The target is a STAS/SEC14 domain-containing protein from Shewanella.

Target sequence: MSISYPSITISVARQQAGVLRLHCKVAGEVTDNDCANVAPMCNILMAQNDCFDVLLDMSQFQHCDLKLLYKKLKLAVQYRHLFRHVAIWGTDTWQVSIAALTARLQLTDMHFFEYRAEALSWLDEQA

Starting binder sequence: EKMKITKEIIRQAREFVEDLLEEAGEDVKEIPEEELNRLIAGFIIQAYKDAPPFKELLKQIRQ

A model of the two together, with the target as the first chain:
């Protein structure tokens, strides 16, 4: 199962030990319309599963506005129990700038990696 | 070029960060102001590609 739009791609990669792994990619400028386009698939997945592992590819992400970042983080907090392990792949700037806030929001089971292979290896080790 | 961070951007970011902390179960009034300022700076830097360096932004928020 997968859905792909210019700024957001979501696919189900594999099931390991009964936990689905989602591959999510965000690229360029993410808007409210991009979020609306992927919502039906997200709703189906959340209705059918207890929790997920996530590989989040932010390597081509440029930015989003304050409001969209707020909405994204609000959803992450509201659904933090759905996400078992989150591996984020992207630039070092992302990790430094947001680390204190994600820790305070109790999103601490997120780990940042410079390379995709490192992120995948880490997720494989958590199984 | 670095993006200009206005007082309105800082105020919006503060409102968003405070709401997120409340959603997570934190009592925002119990958070030291300097810690809150650091969280706001990190939030702004994440939202804007060319935001000022963290230390420079933190000085702007304190004012």
């Amino acid at each position: 199962m997968s859905i792909s739009y210019p700024s957001i791609t979501i696919s189900v990669a594999r099931q390991q030990a009964g936990v689905l792994r989602l591959h999510c990619k965000v690229a360029g400028e993410v808007t409210d319309n991009d979020c609306a386009n992927v919502a039906p698939m997200c709703n189906i997945l959340m209705a059918q599963n207890d929790c997920f592992d996530v590989l989040l590819d932010m390597s081509q992400f440029q930015h989003c506005d304050l409001k969209l970042l707020y909405k994204k983080l609000k959803l992450a907090v509201q659904y933090r129990h759905l996400f078992r392990h989150v591996a984020i792949w992207g630039t070092d700037t992302w990790q430094v700038s947001i680390a204190a806030l994600t820790a305070r929001l109790q999103l601490t089971d997120m780990h940042f990696f410079e390379y995709r292979a490192e992120a995948l290896s880490w997720l494989d080790e958590q199984a | 070029e670095k993006m200009k961070i206005t007082k309105e951007i800082i105020r919006q970011a503060r409102e968003f960060v405070e709401d997120l902390l409340e959603e997570a179960g934190e009592d925002v009034k119990e958070i030291p102001e300097e810690e809150l300022n650091r969280l706001i700076a990190g939030f702004i830097i994440q939202a804007y590609k060319d935001a000022p360096p963290f230390k420079e932004l933190l000085k702007q928020i304190r004012q």

All structures, and the effect of each mutation on binding, are inferred from computational predictions rather than measured.

Carrying L39D, the binder is predicted to be unchanged in binding relative to the starting design, which remains the running best. In the binder's second helix, L39 rests against target residues A100, L101 and R104. Aspartate keeps the L101 contact and forms a salt bridge with R104, while binder E26 loses its own bridge to that arginine. The new ion pair may offset what is given up.

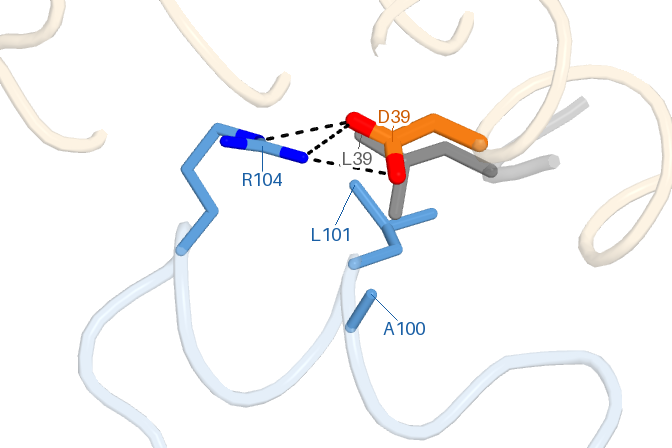
L39D beside target A100, L101 and R104, with the old side chain in gray, the new one in orange and target residues in blue. In every panel, a dashed line is a polar contact in that particular model; the description keeps to bonds found in a majority of the models.

For the binder carrying F16Y, the modelled association with the target is on par with the running best, and the mutation is not kept. F16, in the first helix, lies against target L66, K67 and Y70. Tyrosine reaches the same residues, which suggests that the shared aromatic ring does the work and the hydroxyl adds little.

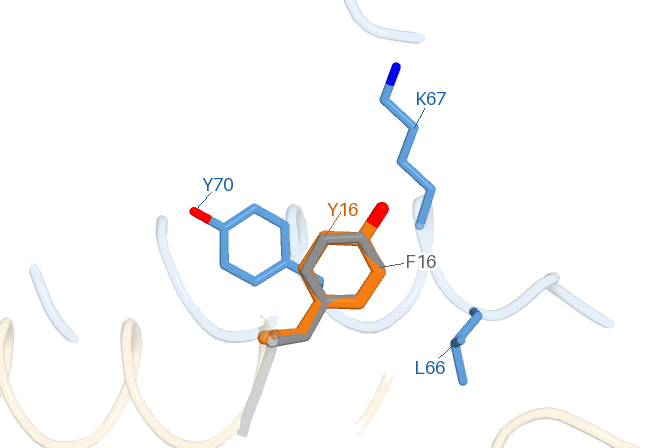
F16Y with target L66, K67 and Y70.

Were the binder to take on I9K, the expected result would be no change in binding, so isoleucine stays. Either side chain at this first-helix position only grazes target L66, and so peripheral a site can presumably accept a charge without burying it.

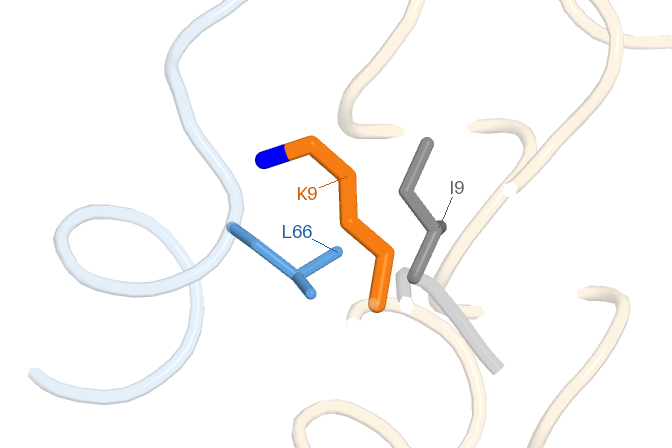
I9K near target L66.

For binding to the target, E23Q is predicted to be neutral, and it is set aside. E23, in the first helix, contacts target V77 and Q78 and hydrogen-bonds to the latter. Glutamine retains V77 but bonds instead to target K74, including its backbone, while binder A47 gains contact with target L69. One set of polar interactions seems to replace another of similar worth.

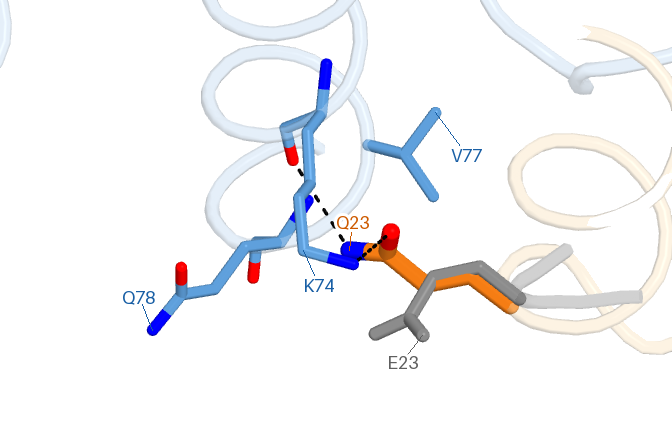
E23Q with target K74, V77 and Q78.

If G42S goes ahead, the running best is expected to be matched as a binder of the target, so it stands. G42, in the second helix, has only marginal contact with target S97 and I98. Serine adds a hydrogen bond to the S97 backbone, and binder E35 settles against target R104. The new bond may do little more than repay the cost of taking a hydroxyl out of water.

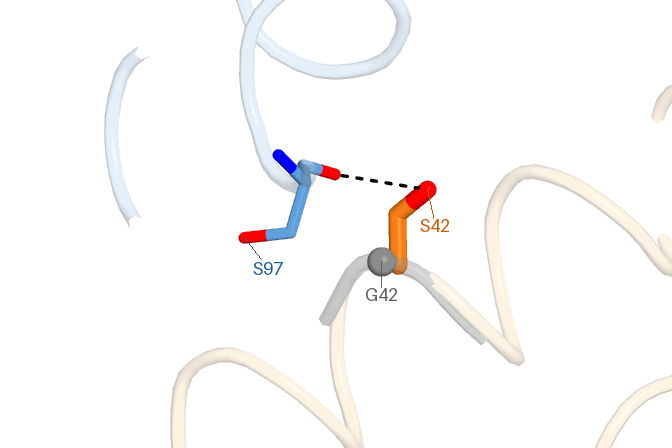
G42S next to target S97.

Carrying Q46E, the binder is computed to bind about as well as the running best, which is retained. Q46, late in the second helix, sits against target L69, W94 and I98 and hydrogen-bonds to W94 and S97. Glutamate preserves all of this and adds a backbone hydrogen bond to target H63, while binder A47 meets L69. The nearly identical shapes of amide and carboxylate probably explain the tolerance.

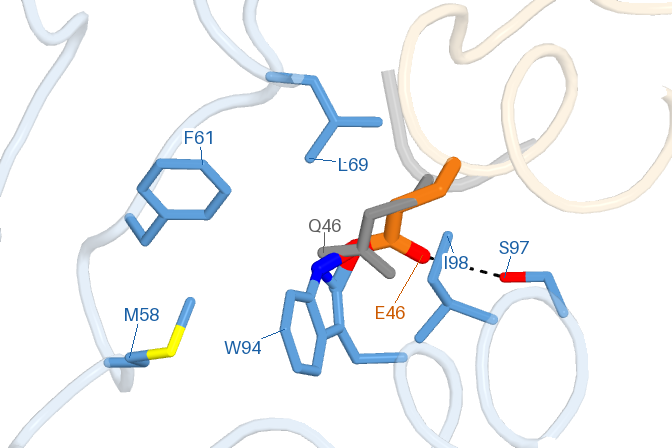
Q46E among target M58, F61, L69, W94, S97 and I98.

For the binder carrying E35G, the predicted association is level with that of the running best, and glutamate stays. Glycine removes the salt bridge between this second-helix position and target R104 and makes no stable contact of its own; elsewhere, binder Q12 reaches target L66. The bridge appears dispensable, perhaps because binder E26 also pairs with R104.

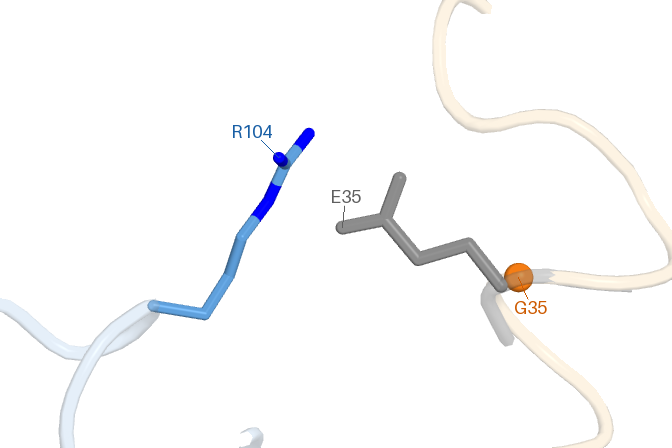
E35G beside target R104.

Were the binder to take on L20Q, the predicted result would be a large loss of binding, and the variant is discarded. L20 extends from the first helix to target Y70, L73, K74 and L105. With glutamine, the binder cannot be placed reliably on the target, so no new contacts can be described. A likely cause is the cost of burying a polar amide in a largely nonpolar patch.

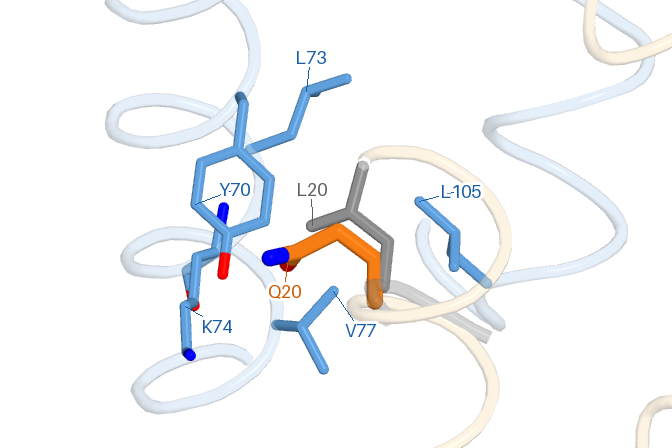
L20Q, superimposed on the earlier design's pose, with target Y70, L73, K74, V77 and L105.

For binding to the target, F16M is neutral in the prediction and is not carried forward. Methionine holds on to target L66 and Y70 but gives up the ring's contact with K67. Aromaticity thus seems unnecessary here, as a long, flexible, nonpolar chain can stand in for the ring.

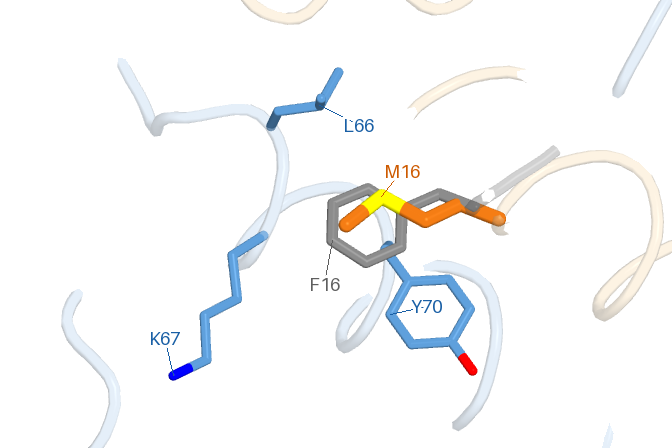
F16M with target L66, K67 and Y70.

If E23L goes ahead, the running best is predicted to be equalled, and so it keeps its place. Leucine lies against target K74 and V77 and abandons Q78, and binder D19 loses its salt bridge with K74. Binder A47 and Y48 pick up target L69 and H63, respectively. Together with E23Q, this suggests that position 23 needs neither a charge nor a hydrogen bond.

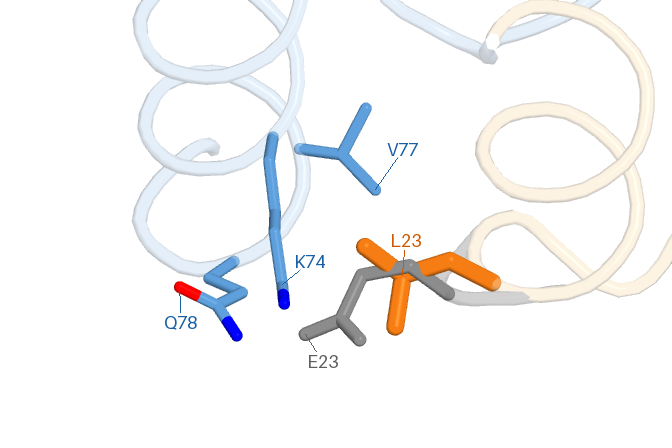
E23L with target K74, V77 and Q78.

Carrying Q46M, the binder is improved in predicted binding, and this variant becomes the running best. Methionine gives up glutamine's interactions with target W94 and S97, keeps L69 and I98, and reaches L73. Binder A47 forms a backbone-to-backbone hydrogen bond with target C64, and binder Y48 and E23 gain target H63 and K74, respectively, although binder A13 and A47 leave target L66. A flexible nonpolar chain plausibly suits these aliphatic neighbours better than glutamine or glutamate does, and the adjacent backbone pairing may contribute.

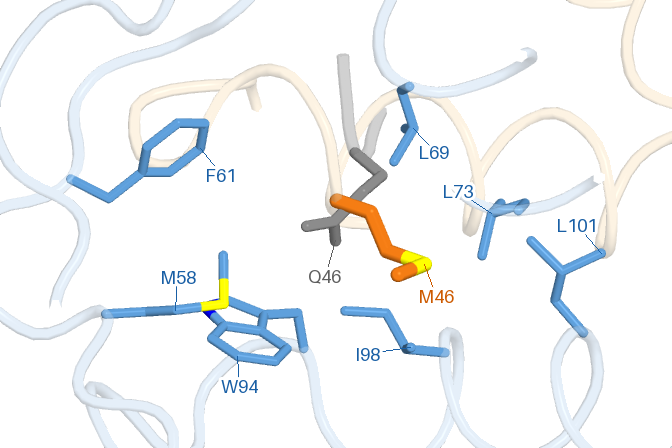
Q46M among target M58, F61, L69, L73, W94, I98 and L101.

For the binder carrying E35Y, the modelled association is disfavored relative to the new running best, so the mutation is dropped. Tyrosine leans on target R104 in place of the salt bridge. Several other contacts are exchanged: binder E26 replaces binder A24 in bonding to target Q106, for example, and binder M46 loses target L73. Since glycine was tolerated here, albeit before Q46M, the ring's bulk is a likelier cause than the missing charge.

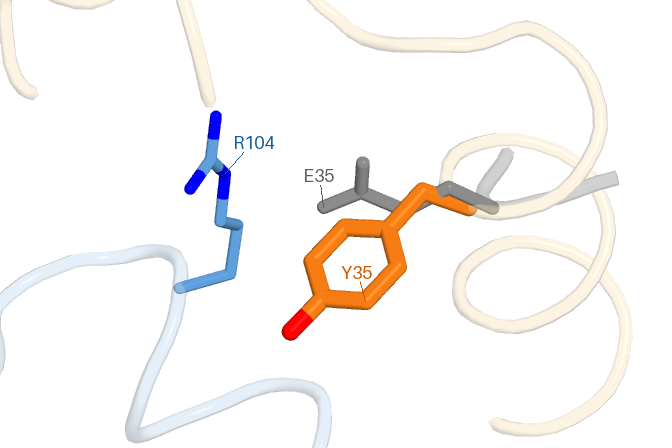
E35Y beside target R104.

Were the binder to take on L20P, a severe loss of binding would be expected, and leucine is kept. Proline touches only target Y70 and L73, losing K74 and L105. The binder shifts on the target, and its salt bridge to K74 passes from D19 to E23. Proline is shorter than leucine and lacks the backbone NH that a helix uses for hydrogen bonding, so it probably both underfills the site and distorts the first helix.

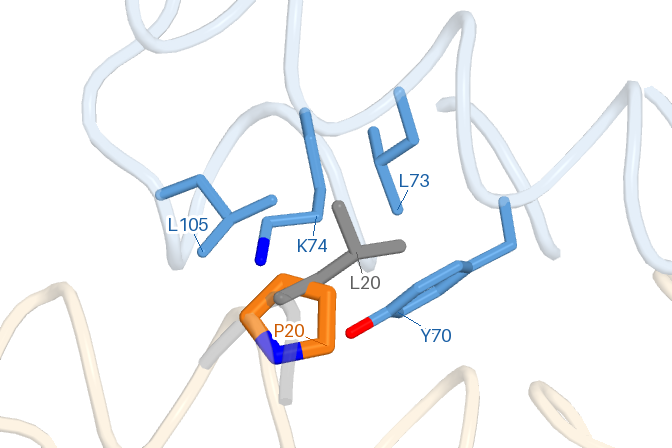
L20P with target Y70, L73, K74 and L105.

For binding to the target, L20Y is predicted to be strongly detrimental, and it is rejected. Leucine's fit against target Y70, L73, K74 and L105 gives way to a complex too uncertain to interpret. With an amide, a proline and a large aromatic all faring badly, the site appears to select for leucine's size and shape as well as its hydrophobicity.

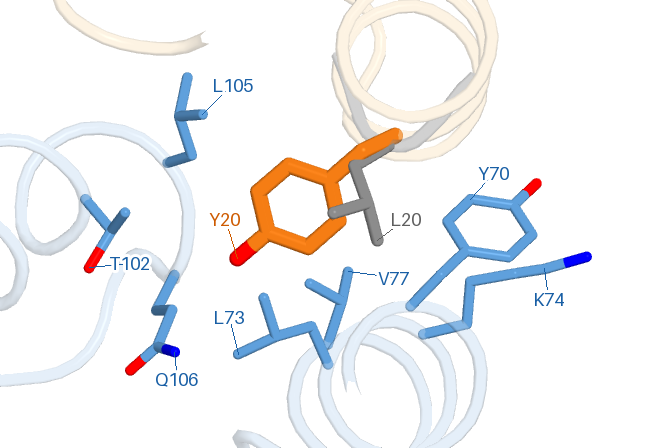
L20Y with target Y70, L73, K74, V77, T102, L105 and Q106.

If K49P goes ahead, the running best is predicted to be outperformed, and the mutation is carried forward alongside Q46M. In the loop after the second helix, K49 contacts target F61 and hydrogen-bonds to the backbones of target S59 and Q62. Proline trades those bonds for a seat against the rings of target F61, H63 and W94, while binder I9 loses contact with target L66. Proline stacks well on aromatic side chains, and its rigidity may also steady the loop.

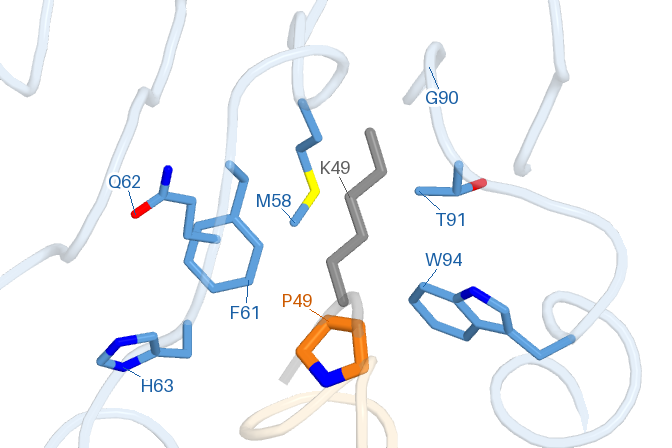
K49P among target residues including F61, Q62, H63 and W94.

Carrying M46Y, the binder is impaired in computed binding relative to the running best, so methionine remains. Tyrosine keeps target L69 and I98 and adds M58 and W94, but loses L73. Binder V17 gains target L101, whereas binder E23, L39 and F54 lose packing against target K74, R104 and S97, respectively. The rigid ring may fit only at the expense of the wider interface.

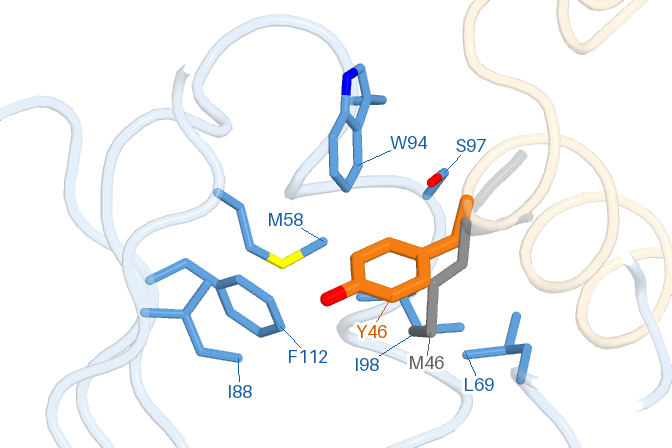
M46Y among target M58, L69, I88, W94, S97, I98 and F112.

For the binder carrying F16L, the predicted association is heavily disfavored relative to the running best, and phenylalanine is retained. Leucine contacts target L66 and Y70 but not K67, just as the tolerated methionine did in the starting design, so the local contacts do not explain the result. Further away, binder Q12 gains target L66, and binder L20 and L21 both lose target L105. The shorter, branched chain may seat the first helix differently.

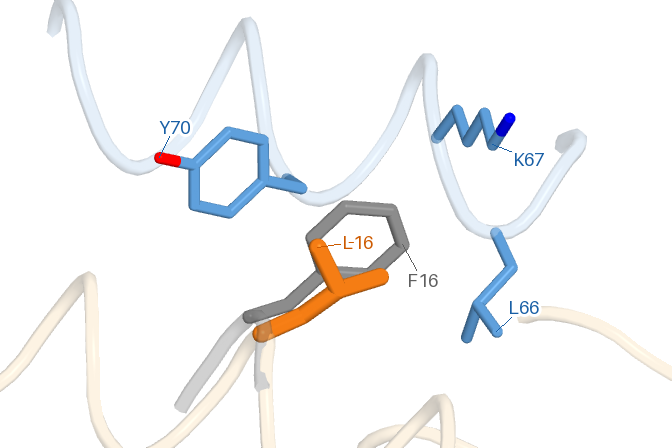
F16L with target L66, K67 and Y70.

Were the binder to take on E26Y, the modelled result would be a loss of binding, and the running best stands. E26, in the loop after the first helix, lies along target R104 and forms a salt bridge with it. Tyrosine contacts target R104 and Q106, hydrogen-bonding to Q106 and to the arginine's backbone, but binder L21 and I31 lose their hold on R104. The new bonds apparently fail to repay the lost packing and charge pairing.

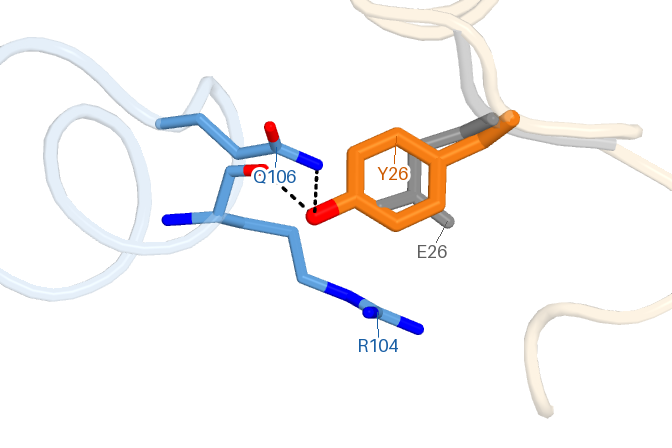
E26Y with target R104 and Q106.

The best design overall carries Q46M and K49P and is predicted to bind far better than the starting design, with a confidently modelled interface.

Final binder sequence: EKMKITKEIIRQAREFVEDLLEEAGEDVKEIPEEELNRLIAGFIIMAYPDAPPFKELLKQIRQ

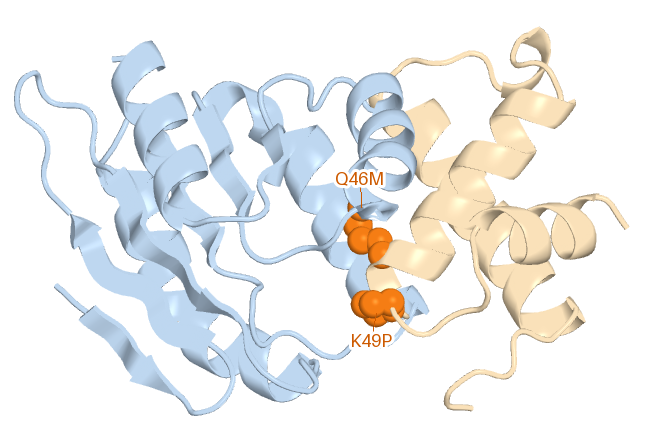
The final complex, with the target in pale blue, the binder in pale orange and the side chains changed by Q46M and K49P as orange spheres.

Against this target, the predictions favor a binder that covers the largely nonpolar helical surface formed by L66, L69, Y70, L73, I98, L101 and L105 with closely fitting hydrophobic side chains. On the binder, that means leucine at position 20, phenylalanine at 16 (tyrosine and methionine being tolerated in the starting design) and a flexible methionine at 46. Binder F43 also lies at the heart of this surface, although no variant tests it. In the adjoining binder loop, proline at 49 is favored against target F61, H63 and W94.

The predictions are more permissive at binder positions 9, 23, 39 and 42, where the substitutions tried neither help nor harm, and extra hydrogen bonds alone bring no evident gain. They favor keeping glutamate over tyrosine at binder positions 26 and 35, around target R104, and avoiding tyrosine at 46. Above all, they disfavor leucine at binder position 16 and a polar, helix-breaking or bulky aromatic replacement for L20.